The starting design is a 124-residue nanobody that sits against trigger factor from the Microgenomates group, engaging it through all three complementarity-determining regions (CDRs). Every structure and binding effect described here is computed, not measured.

Target sequence: MIKSSPQLSSLNKLPNGTIELSLTVRWSDIQKGYEKEVTEAIANAELPGFRKGKAPRNLVEAKLDKSHLYSHAVQHLLPEAYAAAVKTHNLKPVLYPQIKILKGQENQDWEFQAITCEAPSVILPEKLSSDLNTLRQKSQVKIPDLLVEEEANHRLASLAENITKLGLTSKQYLASKKLTPESLKAQISQNSRTDLETEFTLLHLQSVQKLPDRKSTLDFLQKLV

Starting nanobody: QVQLVETGGGLVQPGGSLRLSCTASGFAFGFVNMNWVRQAPGKGLEWLSLISWDGDTTSYADSVKGRFTISRDNAKNTLYLQMNSLQPDDTAVYFCARSRYALPRPDPRGLDHWGQGTQVTVSS

Numbering is sequential along each chain and follows no antibody scheme. CDR3 forms backbone hydrogen bonds along the target's Val94–Tyr96 loop and reaches the helix carrying Glu151. Phe31 of CDR1 rests among target Leu78, Pro79, Tyr82, Pro97 and Ile99, with Trp53 of CDR2 nearby.

Combining Gly30Ser, Asp54Asn and Tyr101Trp likely makes the binder neither tighter nor looser than the starting design, which remains the current lead. Ser30 gains contact with target Pro79, while Asn54 has no stable partner. Trp101 still lies against target Leu95 and Leu147 but loses tyrosine's hydrogen bond to Glu151.

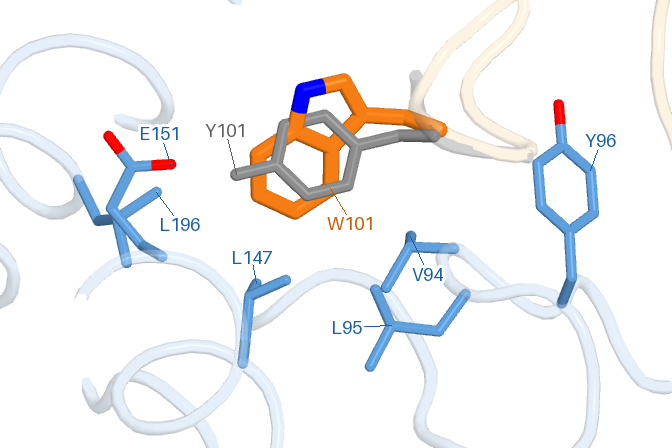
Tyr101Trp, with the old side chain gray, the new one orange, and target residues including Leu95, Leu147 and Glu151 blue. Each close-up shows one of several predicted models, with close polar atoms joined by dashes; the text goes by what most predictions agree on, which may be fewer bonds.

In silico, Arg109Tyr should raise affinity, and this candidate becomes the current lead. The CDR3 arginine only grazes target Leu196 and Glu199. Tyrosine lies against both, reaches Glu151 and hydrogen-bonds to the Leu196 backbone, suggesting that a ring fits this helical surface better than a flexible cation.

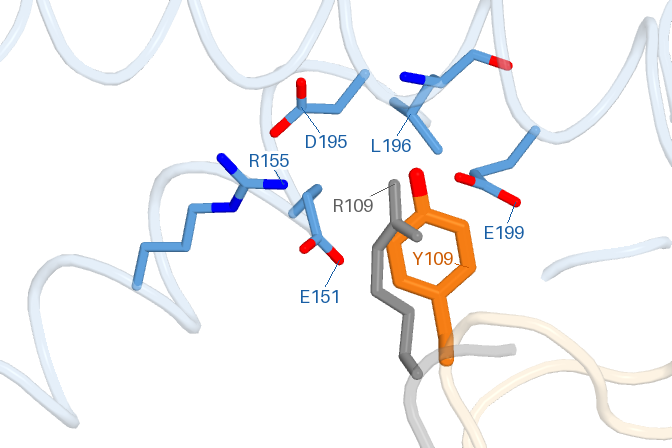
Arg109Tyr beside target Glu151, Leu196 and Glu199.

With Phe31Trp, Trp53Tyr and Ser99Met, predicted binding drops sharply. In the current lead, both aromatics touch target Tyr82, whereas Ser99 in CDR3 has no steady partner. The candidate cannot be placed reliably on the target, leaving the cause unresolved.

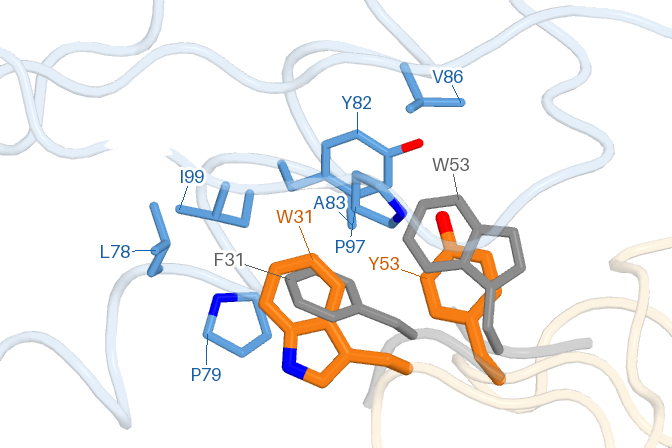
Phe31Trp and Trp53Tyr with target Pro79, Tyr82 and Ala83.

In the Asp54Ile variant, the binder's modelled hold is much weaker. Isoleucine gives this CDR2 position a contact with target Ala83, while in CDR3, Pro108 loses target Glu199 and Tyr109 loses target Glu151. These shifts do not readily explain so large a decline.

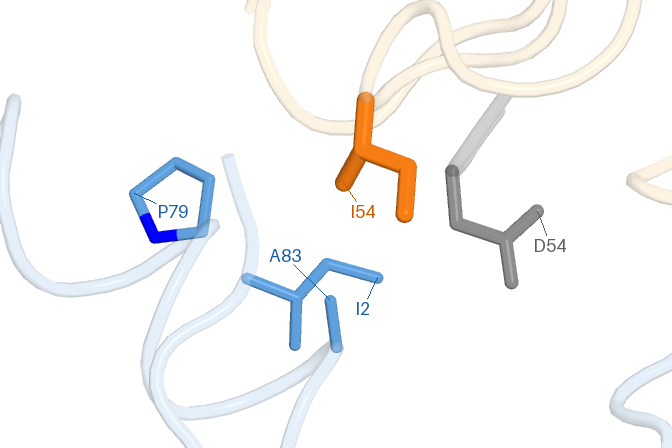
Asp54Ile near target Pro79 and Ala83.

Were the binder to take on Asp54Ile, Arg105Leu and Gly110Tyr, the expected result would be better binding, and all three are carried forward. Ile54 again meets target Ala83. In CDR3, Leu105 and Tyr110 replace residues with little or no contact and both cover target Leu203, while Tyr110 hydrogen-bonds to target Glu199. Since Asp54Ile alone is unfavorable, the gain probably depends on one or both CDR3 mutations, perhaps through burial of that nonpolar surface.

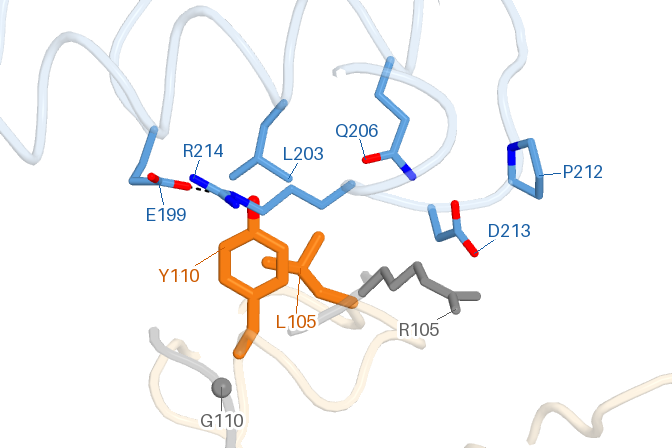
Arg105Leu and Gly110Tyr beside target Glu199 and Leu203.

Tyr109Asn likely makes a looser binder than the current lead, in which Tyr109 now hydrogen-bonds to target Glu199 and lies against Glu199 and Arg214. Asparagine keeps only the Arg214 contact and is perhaps too short to span both.

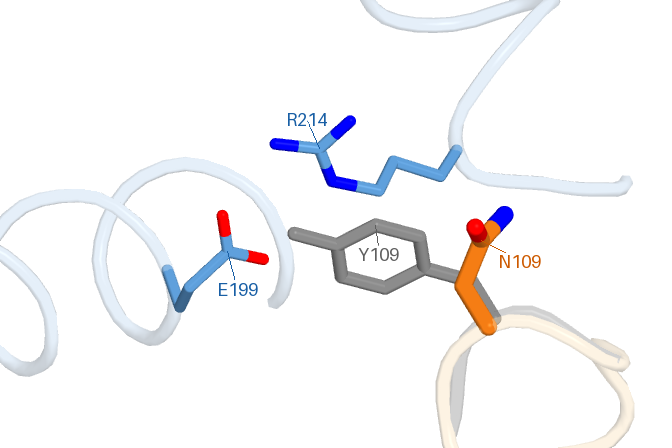
Tyr109Asn with target Glu199 and Arg214.

By computation, Ser99Gly, Leu103Glu and Tyr109Phe together should lower affinity. Gly99 preserves the backbone hydrogen bond to target Tyr96. Glu103 gives up leucine's contacts with target Val94 and Ala119, and Phe109 keeps the ring contacts without the hydrogen bond to target Glu199. Either a charge at a nonpolar site or the missing hydroxyl could be responsible.

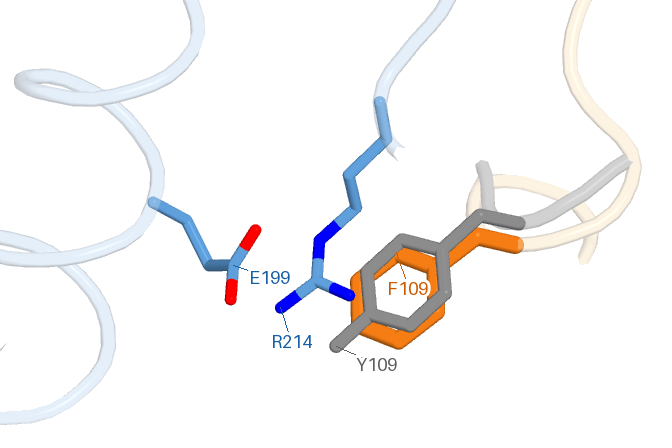
Tyr109Phe with target Glu199 and Arg214.

When Asn33Phe, Arg100Thr and Tyr110Arg are introduced, predicted binding falls steeply, and no dependable complex emerges. In the current lead, Asn33 of CDR1 makes a backbone hydrogen bond to target Tyr96, Arg100 forms salt bridges with target Glu150 and Glu151, and Tyr110 engages target Glu199 and Leu203. Their contributions cannot be separated here.

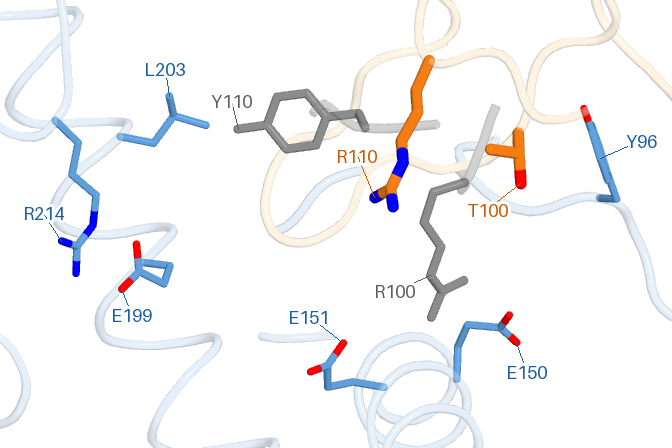
Arg100Thr and Tyr110Arg with target Glu150, Glu151, Glu199 and Leu203.

In the candidate carrying Arg100Ser and Tyr109Ser, the computed hold is far weaker, and the binder's placement is uncertain. Serine is probably too small to reproduce either arginine's salt bridges or tyrosine's reach across target Glu199 and Arg214.

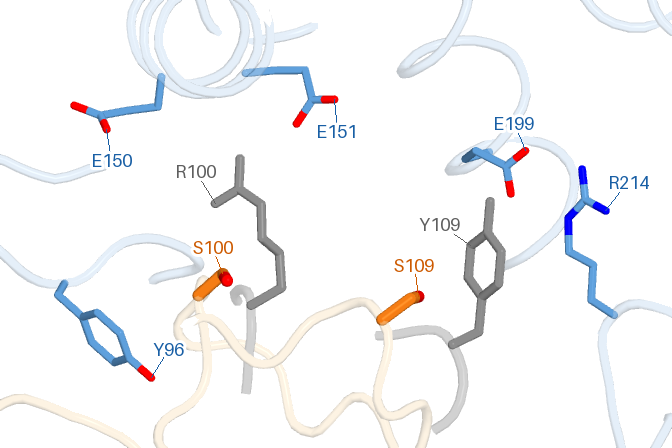
Arg100Ser and Tyr109Ser with target Glu150, Glu151, Glu199 and Arg214.

Adopting Ile54Pro, Arg100Gly and Tyr101Trp would bring a large predicted loss of binding. The original residues contact target Ala83, the Glu150–Glu151 pair, and Val94, Tyr96 and Phe200, respectively. Proline and glycine may disturb the CDR conformations, but without a trustworthy structure this remains conjecture.

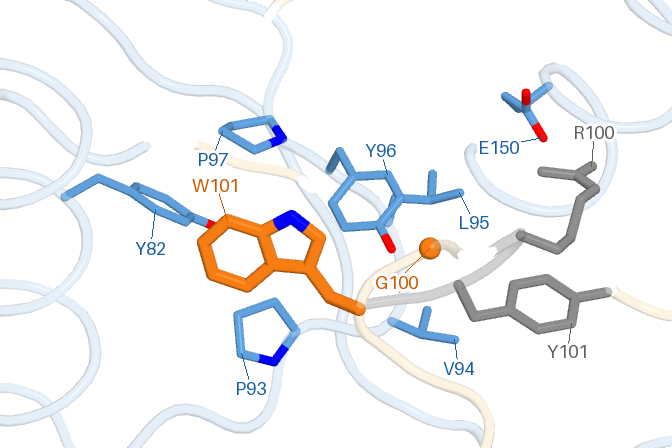
Tyr101Trp and Arg100Gly, laid onto the current lead's pose, near target Val94, Tyr96 and Glu150.

Val32Tyr likely loosens binding relative to the current lead. Both side chains at this CDR1 position rest against target Tyr96, so the contacts do not explain the difference.

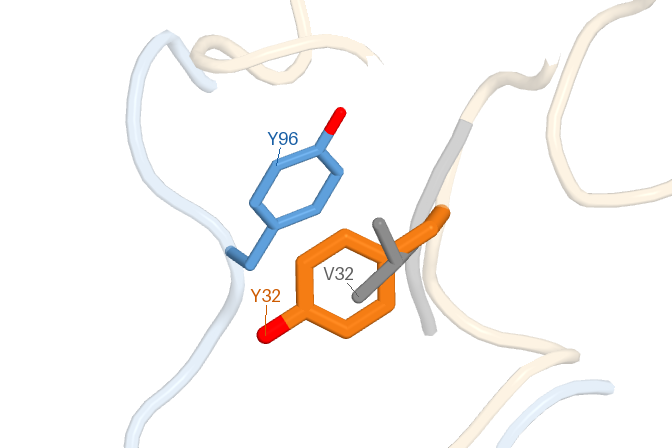
Val32Tyr beside target Tyr96.

In silico, Pro108Leu with Tyr109Glu should reduce affinity. Neither residue at binder position 108 holds a steady contact. Glu109 loses tyrosine's interactions, possibly because it lacks the ring and is repelled by target Glu199, and Tyr101 parts from target Phe200.

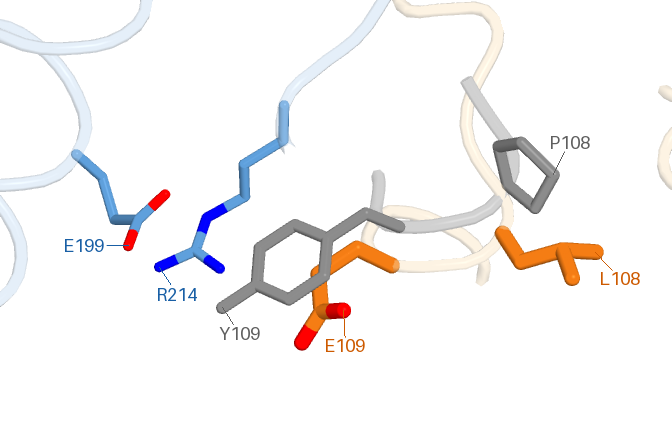
Tyr109Glu and Pro108Leu near target Glu199 and Arg214.

With Arg100Val, Leu103Val and Tyr109Gly, modelled binding goes down substantially. Val100 trades the salt bridges for contact with target His154, Val103 keeps target Val94 but not Ala119, and Gly109 disengages. Although Tyr101 gains new partners, Leu105 and Asp107 lose target Leu203 and Arg214, respectively, suggesting that the shorter side chains let CDR3 shift.

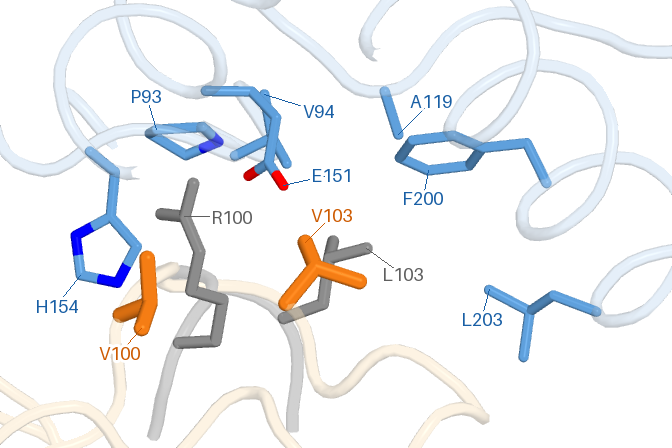
Leu103Val and Arg100Val with target Val94, Ala119, Glu151 and His154.

In the variant combining Trp53Leu, Arg100Ser and Tyr110Phe, the predicted hold is about unchanged, and the current lead stays. Leu53 only brushes target Pro79 and Tyr82, Ser100 forms no salt bridges, and Phe110 keeps target Leu203 without bonding to Glu199. The binder's Trp53 ring, Arg100 charge and Tyr110 hydroxyl thus appear dispensable, at least in this combination.

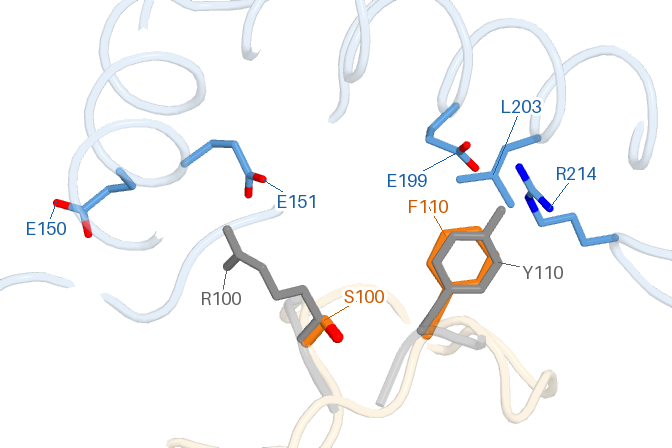
Tyr110Phe and Arg100Ser with target Glu150, Glu151, Glu199 and Leu203.

Were the binder to acquire Ala102Ile and Asp107Pro, a large loss of binding would be expected. Ile102 keeps alanine's backbone bond to target Val94 and touches more of that loop. However, Pro107 loses aspartate's hydrogen bond to the target's Arg214 backbone, and Tyr109 and Tyr110 leave target Arg214 and Leu203. Added bulk or proline's rigidity may displace this part of CDR3.

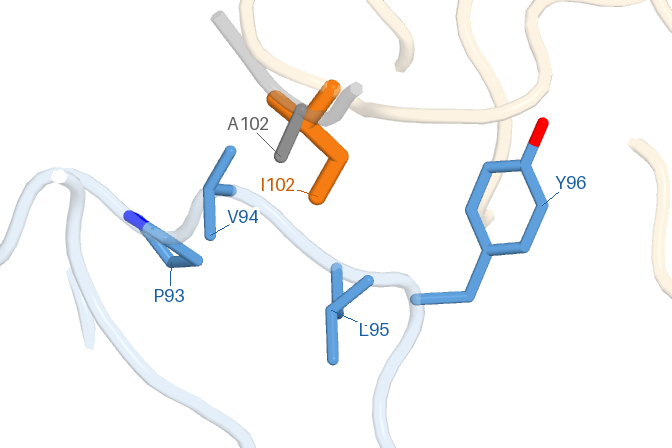
Ala102Ile along target Pro93, Val94, Leu95 and Tyr96.

Phe31Trp with Trp53Gly likely makes a tighter binder, which becomes the current lead. Trp31 meets the same largely nonpolar target residues as phenylalanine, while Gly53 relinquishes target Tyr82 and Ala83. Among shifts in CDR3, Leu103 gains a backbone hydrogen bond with target Pro93. The larger ring may fill its site better, with glycine making room, but neither mutation is tested alone.

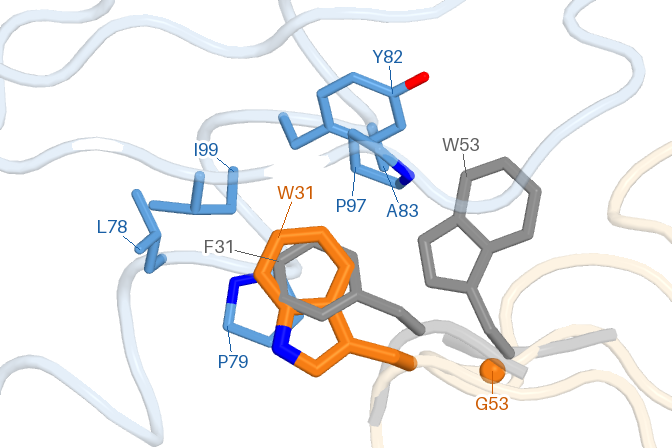
Phe31Trp and Trp53Gly with target Leu78, Tyr82, Ala83 and Pro97.

By computation, Arg100His should not appreciably alter affinity, and it is not retained. Histidine loses the salt bridges to target Glu150 and Glu151 and the contact with His154, merely skimming Tyr96 and Glu151. The ion pairs again seem to add little, perhaps because forming them costs favorable interactions with water.

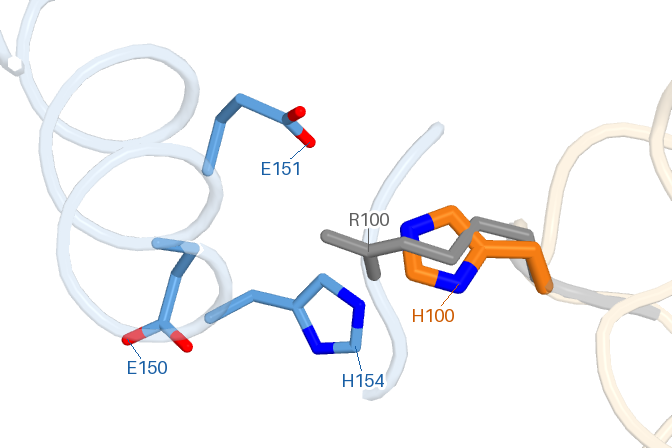
Arg100His near target Glu150, Glu151 and His154.

The best design overall carries Phe31Trp, Trp53Gly, Asp54Ile, Arg105Leu, Arg109Tyr and Gly110Tyr. It is predicted to bind far better than the starting design, with a confidently modelled interface.

Its sequence: QVQLVETGGGLVQPGGSLRLSCTASGFAFGWVNMNWVRQAPGKGLEWLSLISGIGDTTSYADSVKGRFTISRDNAKNTLYLQMNSLQPDDTAVYFCARSRYALPLPDPYYLDHWGQGTQVTVSS

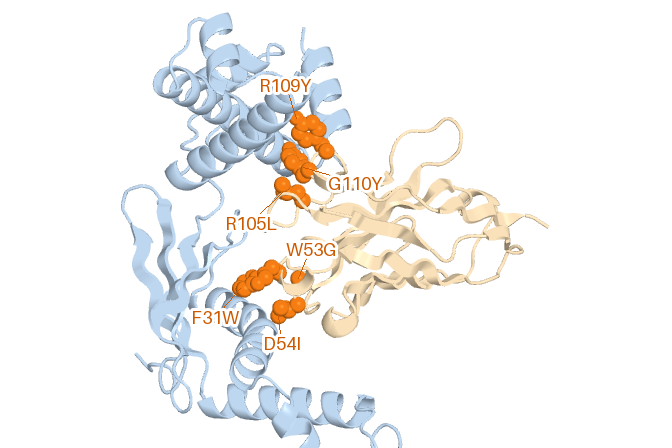
The whole final complex, with the target pale blue, the binder pale orange and side chains that differ from the start as orange spheres.

The predictions favor a binder that follows the target's Pro93–Tyr96 loop with backbone hydrogen bonds from Asn33, Ser99 and Tyr101 through Leu103, and covers the nonpolar patches nearby. At the target's Tyr82 patch, they prefer binder Trp31 paired with Gly53. Around target Glu199, Leu203 and Arg214, they favor the combination of Leu105 and an aromatic at 110, and most clearly Tyr109, which supplies both a ring and a hydrogen bond. Binder position 100 need not form salt bridges, and Ile54 shows no benefit alone.

The predictions disfavor replacing Tyr109 or enlarging Val32 to tyrosine. On the less certain evidence of combined mutations, they also argue against charging or shortening Leu103, and for keeping a small Ala102 and a hydrogen-bonding Asp107.